Client: The target is UPF0102 protein SAMN06298214_1914 from Bacteroidales: MRTDRATVGRKGEEEASSYLARLGHRILARNWRNGHLELDIITLLGNELHIVEVKSRVAPVMAEPEQNVRRDKQRRMVAAANAFLRSADRKGLPADLEIIFDVMSVVFFGTGADFEIEYYPNAFIPLYA

The starting binder is a nanobody, numbered sequentially along its chain: QVQLVESGGGLVQPGGSLRLSCVDSRSLISKATMNWYRQAPGKERELVAALYPNGGTRYADSVKGRFTISRDNAKNTVYLQMRDLKPEDTAVYYCNLIDPRRSDDDPWGQGTQVTVSS

The two are predicted to dock like this:
């Protein structure tokens, strides 16, 4: 696989989306944007709306634990989720949604298509400041 | 081909307990999402419990507080501990593995019958 960031990111989101679908999620949107606000993957599982952040990387990985989302990113994700809920894309979804913030790590090995996913549902609970 | 083998089903009275087991010959349990599904006659297969690699769990509302999913990586086994069983829990129970390294082969077991009857 090519190692440039755009290619790795795109491939990671593809594998993440497929994995979520295999887990029973209905994919509502990928790369959702509203102004400066962005969300990687939005899914529905029962009455749960999952906001999934995808972290794509090429081995070897020497960084901190994959499941952490920095507080400033958490705030942007919450803002984006609220914008989604106010948008036309909210139409037709269950009235009693529970909003869940997930992290998915996709690590690619070598230049081939080999990868490994680690999925962290409910990775953080937003804190009000 | 990966084989998942369920066991531990049987006939039990209402209020009773059973522990189902699912053994994975490929030793993928520690890395995979493991699911228990059930299917009653004439109904669609439904998710009962899921266990994610990081230890997170998800349960169907009908079984919350009564069923517990767990794994023992050393034995390559996933368990479904069922307590306070009810007639509506009667079904064939299946385990299923979602492989985090592949997108085209999510194996299922052959199922184990659970019957709750007075």
């Amino acid at each position: 696989m090519r190692t440039d960031r755009a290619t790795v990111g795109r491939k990671g989101e593809e594998e993440a989306s497929s994995y979520l679908a295999r887990l029973g999620h209905r994919i509502l949107a990928r790369n959702w944007r509203n102004g400066h606000l962005e969300l990687d993957i939005i899914t529905l599982l029962g009455n749960e709306l999952h906001i999934v952040e995808v972290k794509s990387r090429v081995a070897p990985v020497m960084a901190e634990p994959e499941q952490n989302v920095r507080r400033d990113k958490q705030r942007r994700m919450v803002a984006a989720a609220n914008a989604f809920l106010r948008s036309a894309d909210r139409k037709g979804l269950p009235a009693d949604l529970e909003i869940i913030f997930d992290v998915m790590s996709v690590v690619f090995f070598g230049t081939g298509a080999d990868f490994e996913i680690e999925y962290y549902p409910n990775a953080f609970i937003p804190l009000y400041a | 081909q990966v084989q998942l083998v369920e066991s531990g089903g049987g006939l039990v009275q209402p209020g009773g307990s059973l522990r189902l087991s699912c053994v994975d010959s490929r030793s993928l349990i520690s890395k995979a999402t493991m699911n228990w599904y059930r299917q009653a006659p004439g109904k669609e297969r439904e998710l009962v419990a899921a266990l994610y690699p990081n230890g997170g769990t998800r349960y169907a509302d009908s079984v919350k507080g009564r069923f517990t999913i767990s794994r023992d990586n050393a034995k390559n086994t996933v368990y479904l501990q069922m307590r306070d069983l009810k007639p509506e829990d009667t079904a064939v129970y299946y385990c299923n593995l979602i492989d985090p390294r592949r997108s085209d082969d999510d194996p299922w077991g052959q199922g184990t019958q659970v019957t709750v009857s007075s």

Consultant: All structures and binding effects here are predictions, and they may be mistaken.

Client: Which direction does the affinity for the target move with S103->Y?

Consultant: Downward, by prediction. S103, in the binder's CDR3, only grazes the target's E15, S18 and R22. The tyrosine variant has no reliable pose, so crowding by the ring is only a guess.

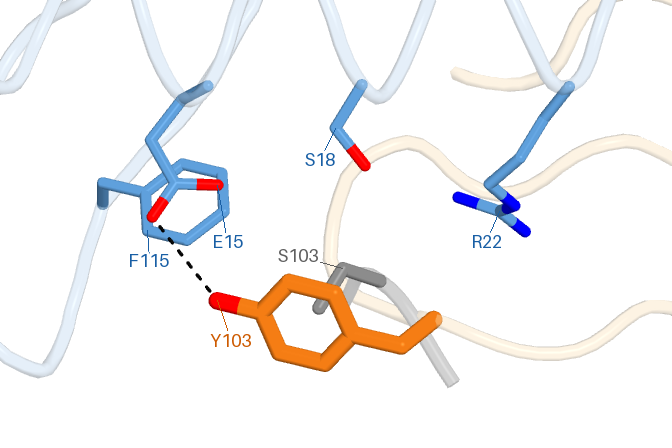
S103->Y near target E15, S18, R22 and F115, with the old side chain gray, the new one orange and the target's residues blue. Here and below, any dashes link polar atoms that lie close in one sampled model; a bond that most other predictions lack is treated as absent in the text.

Client: Is R101->G an upgrade?

Consultant: No, a predicted downgrade. R101 in CDR3 rests against the target's strand residue E116, and with glycine the complex becomes uncertain. Losing that contact and loosening the loop could both matter.

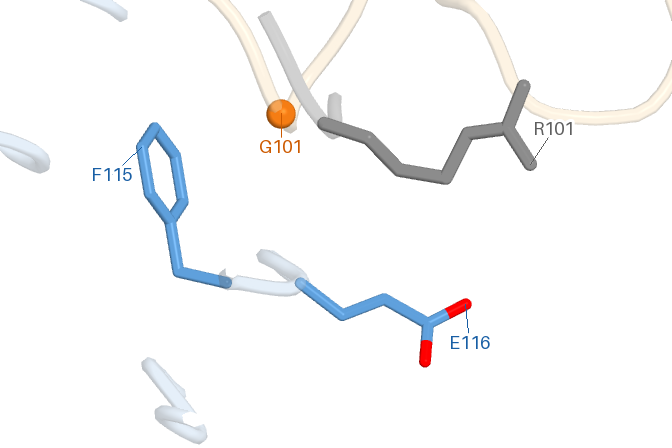
R101->G beside target F115 and E116.

Client: How would Y52->L change the binder's engagement with the target?

Consultant: It leaves predicted engagement about unchanged. Y52 in CDR2 lies against the target's Y119 and P121, whereas leucine just brushes P121. The ring's fuller contact seems dispensable, but the starting design remains the incumbent.

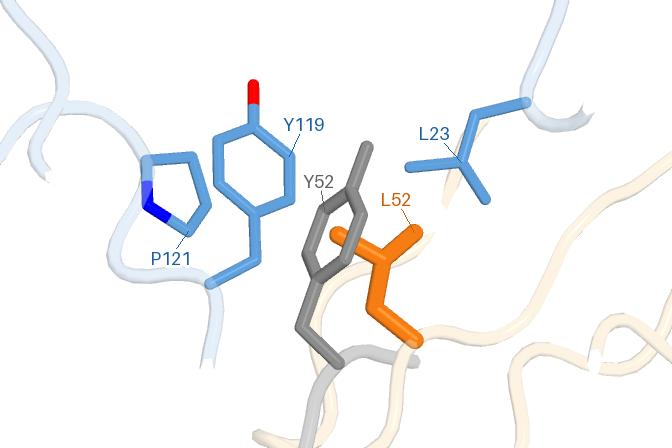
Y52->L with target L23, Y119 and P121.

Client: Which way does affinity go with D106->Q?

Consultant: Downward, in the prediction. D106 in CDR3 forms a salt bridge with R22 on a target helix. Neutral glutamine cannot supply that charge pairing, which may be why the variant finds no dependable placement.

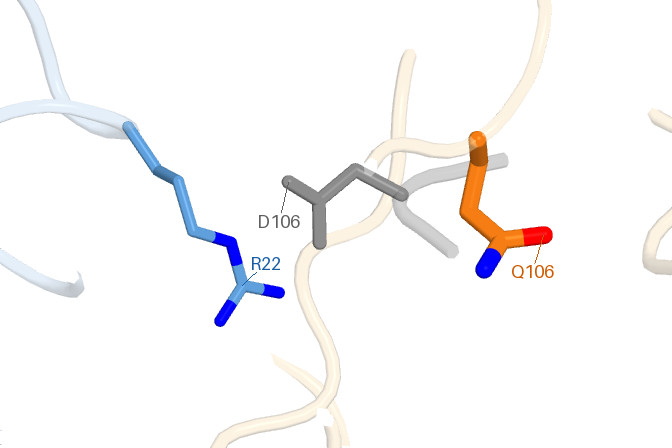
D106->Q opposite target R22.

Client: Is I98->F an upgrade?

Consultant: No, it is expected to be a downgrade. I98 in CDR3 nestles against the target's helical Y19, R22 and L23. The phenylalanine variant cannot be placed with confidence, suggesting that a rigid ring is too bulky here.

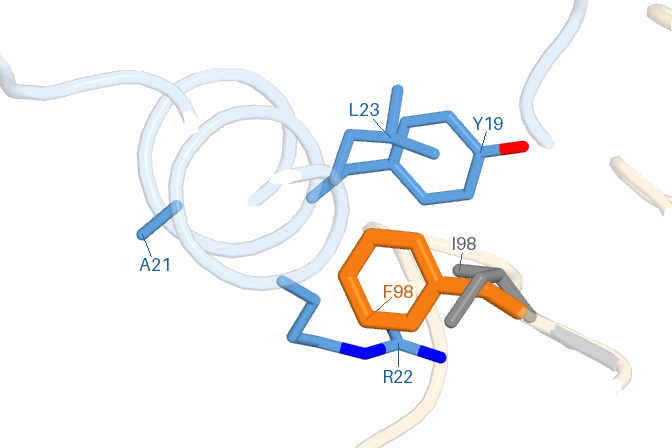
I98->F, laid onto the earlier design's pose, with target Y19, A21, R22 and L23.

Client: How would S103->Q change engagement?

Consultant: It weakens predicted engagement. Serine's light touch on the target's E15, S18 and R22 gives way to an uncertain pose. Since tyrosine also loses, this position may need a small residue.

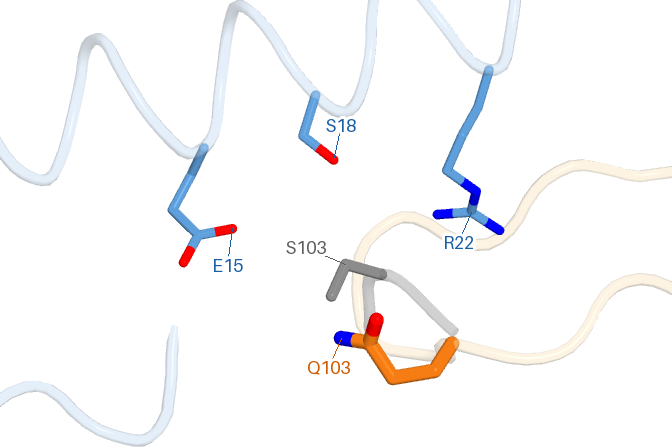
S103->Q near target E15, S18 and R22.

Client: Where does affinity move with P100->R?

Consultant: Downward, as computed. P100 in CDR3 sits against the target's strand residue I117, and their backbones share a hydrogen bond. Arginine yields no trustworthy pose, perhaps because proline's ring holds the loop in shape for that bond.

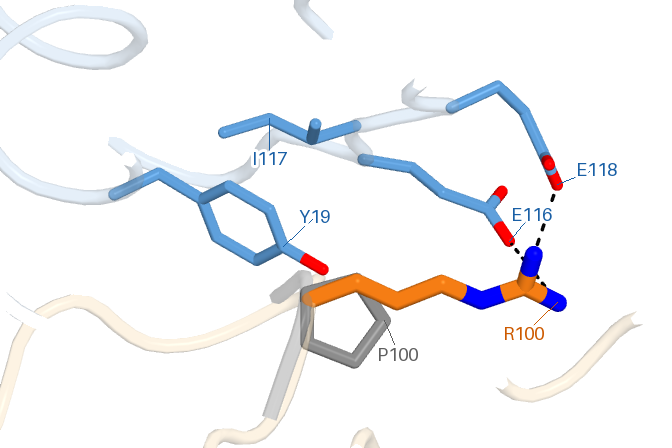
P100->R with target Y19, E116, I117 and E118.

Client: Are I98->V and D99->S together an upgrade?

Consultant: Yes, a predicted upgrade, and this variant becomes the incumbent. In CDR3, V98 keeps isoleucine's contacts with the target's Y19, R22 and L23, while S99 keeps the backbone hydrogen bond to R22. The binder's R101 gains a backbone hydrogen bond to R22 and leaves the target's E116, while the binder's R102 loses its own bond to R22. Smaller side chains may let the loop settle better, but neither substitution can be credited alone.

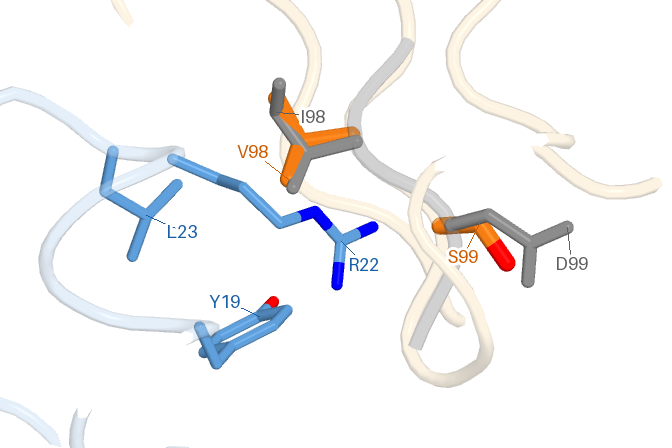
I98->V and D99->S beside target Y19, R22 and L23.

Client: How would N54->T with V98->Q change engagement?

Consultant: It greatly weakens predicted engagement. N54 in CDR2 skims the target's Y120 and P121, V98 meets its Y19, R22 and L23, and the variant has no reliable pose. A polar amide could suit that largely hydrophobic helix patch poorly, though threonine may share the blame.

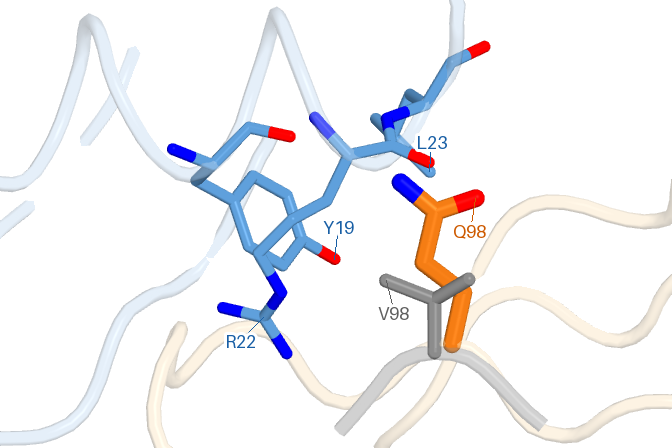
V98->Q, laid onto the earlier design's pose, with target Y19, R22 and L23.

Client: Which direction does affinity move with G56->A?

Consultant: Nowhere; it is predicted to stay about put. G56 in CDR2 has no lasting target contact, and alanine's methyl only just reaches the target's P121, apparently too little to matter. The incumbent stays.

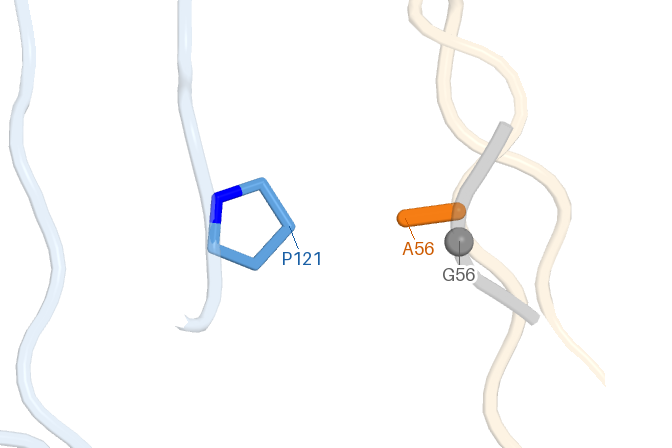
G56->A near target P121.

Client: Is Y52->F plus D106->N an upgrade?

Consultant: No, a large predicted downgrade, with an uncertain pose. The ring facing the target's Y119 and P121 loses its hydroxyl, and the partner of the target's R22 loses its charge. I suspect the charge, since leucine is tolerated at 52 and glutamine at 106 loses on its own, but this pair cannot settle it.

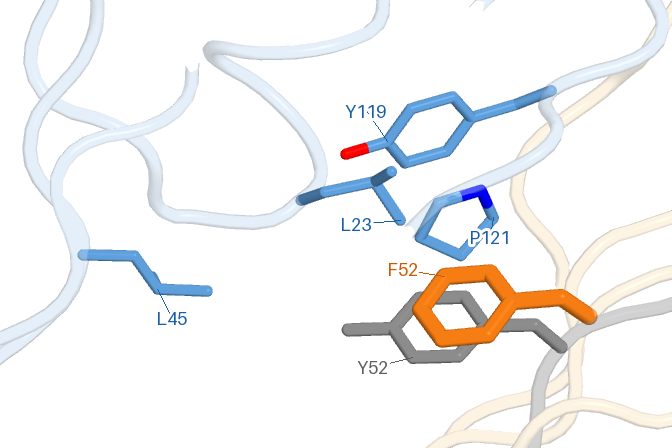
Y52->F with target L23, L45, Y119 and P121.

Client: How would N54->M change engagement?

Consultant: It strengthens modelled engagement, giving a new incumbent. Where asparagine skims the target's Y120 and P121, methionine lies properly against Y120. Its longer, flexible, nonpolar side chain probably suits that aromatic surface.

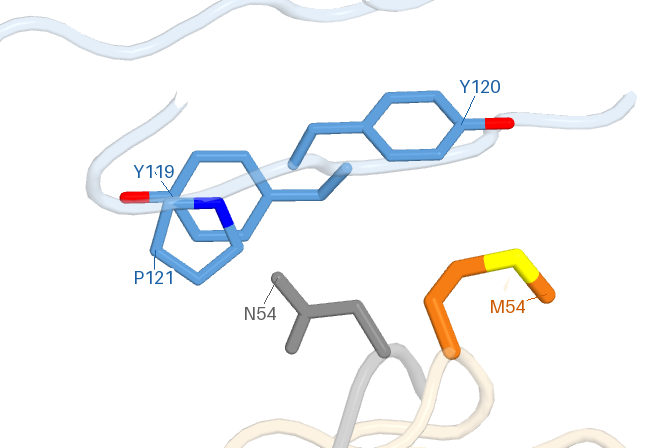
N54->M beside target Y119, Y120 and P121.

Client: Which way does P100->L move affinity?

Consultant: Downward, by prediction. Leucine keeps the backbone hydrogen bond to the target's I117 and adds nonpolar contact with Y19 and I117, so the contacts don't explain the loss. As with arginine, the cost may be proline's rigidity.

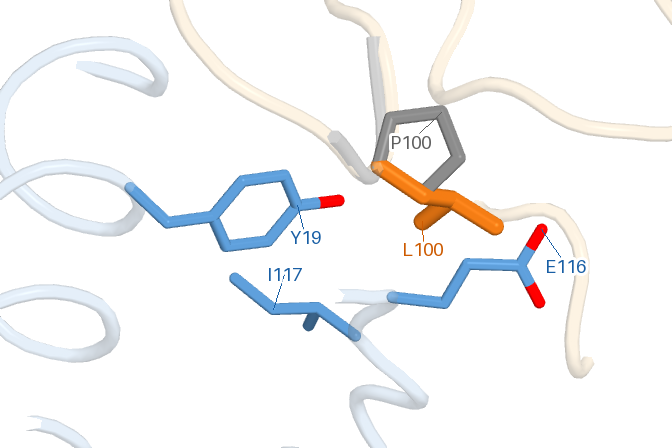
P100->L with target Y19, E116 and I117.

Client: Is R58->Y an upgrade?

Consultant: Yes, a large predicted upgrade, and it takes over as incumbent. R58 in CDR2 touches the target's L45, hydrogen-bonds to its backbone and forms a salt bridge with E48. Tyrosine gives up those polar bonds and lies against both strand residues.

The binder's framework also joins in: its L47 meets the target's L45, and its D61 hydrogen-bonds to the target's N47, although D61 comes near the target's like-charged D96. The ring may seat this side of the nanobody more closely.

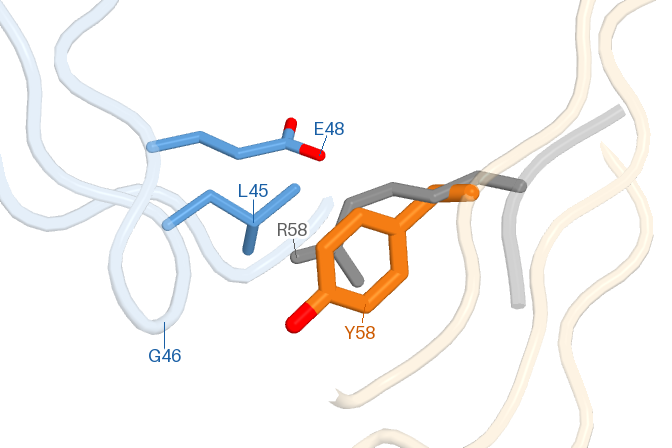
R58->Y beside target L45, G46 and E48.

Client: How would T33->V change engagement?

Consultant: It leaves expected engagement essentially unchanged. T33 in CDR1 hydrogen-bonds to the target's Y19 and rests against L23. Similarly shaped valine keeps only the L23 contact, so the hydrogen bond seems to add little. The incumbent keeps threonine.

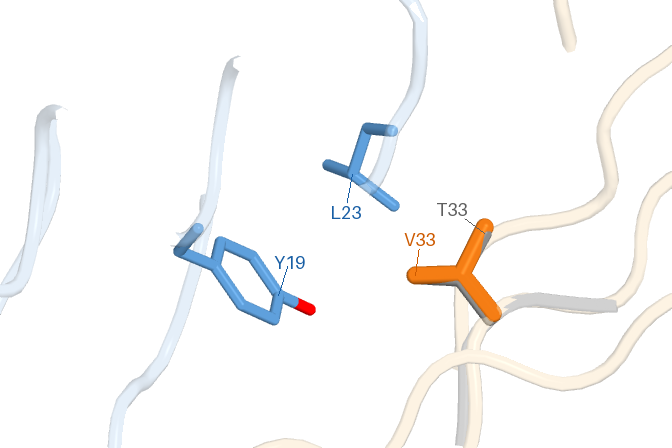
T33->V with target Y19 and L23.

Client: Which design is best overall?

Consultant: The one carrying N54->M, R58->Y, I98->V and D99->S. It is predicted to bind far better than the start, with a confidently modelled interface.

Its sequence is: QVQLVESGGGLVQPGGSLRLSCVDSRSLISKATMNWYRQAPGKERELVAALYPMGGTYYADSVKGRFTISRDNAKNTVYLQMRDLKPEDTAVYYCNLVSPRRSDDDPWGQGTQVTVSS

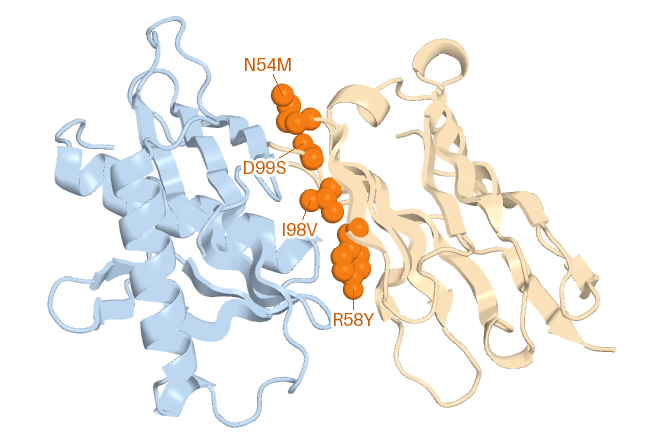
The whole final complex, with the target pale blue, the binder pale orange and the side chains that differ from the start as orange spheres.

Client: What does this target want from a binder?

Consultant: At the target's helix patch of Y19, R22 and L23, the predictions favor a compact hydrophobic residue at binder position 98, best seen as V98 paired with S99. They also favor surrounding R22 with backbone hydrogen bonds from the binder's S99 and R101 and a negative charge at 106.

Along the target's strands, they favor the binder's proline at 100 bonding to I117, arginine at 101 near E116, methionine at 54 against Y120 and, most strongly, tyrosine at 58 over L45 and E48. The final model also has framework contacts, including a salt bridge from the binder's K64 to the target's E98.

On the binder, valine at 33, leucine at 52 and alanine at 56 appear tolerated without gain. The predictions argue against bulk at 98 or 103, replacing P100, stripping R101's side chain and neutralizing D106, and less certainly against a polar residue at 98.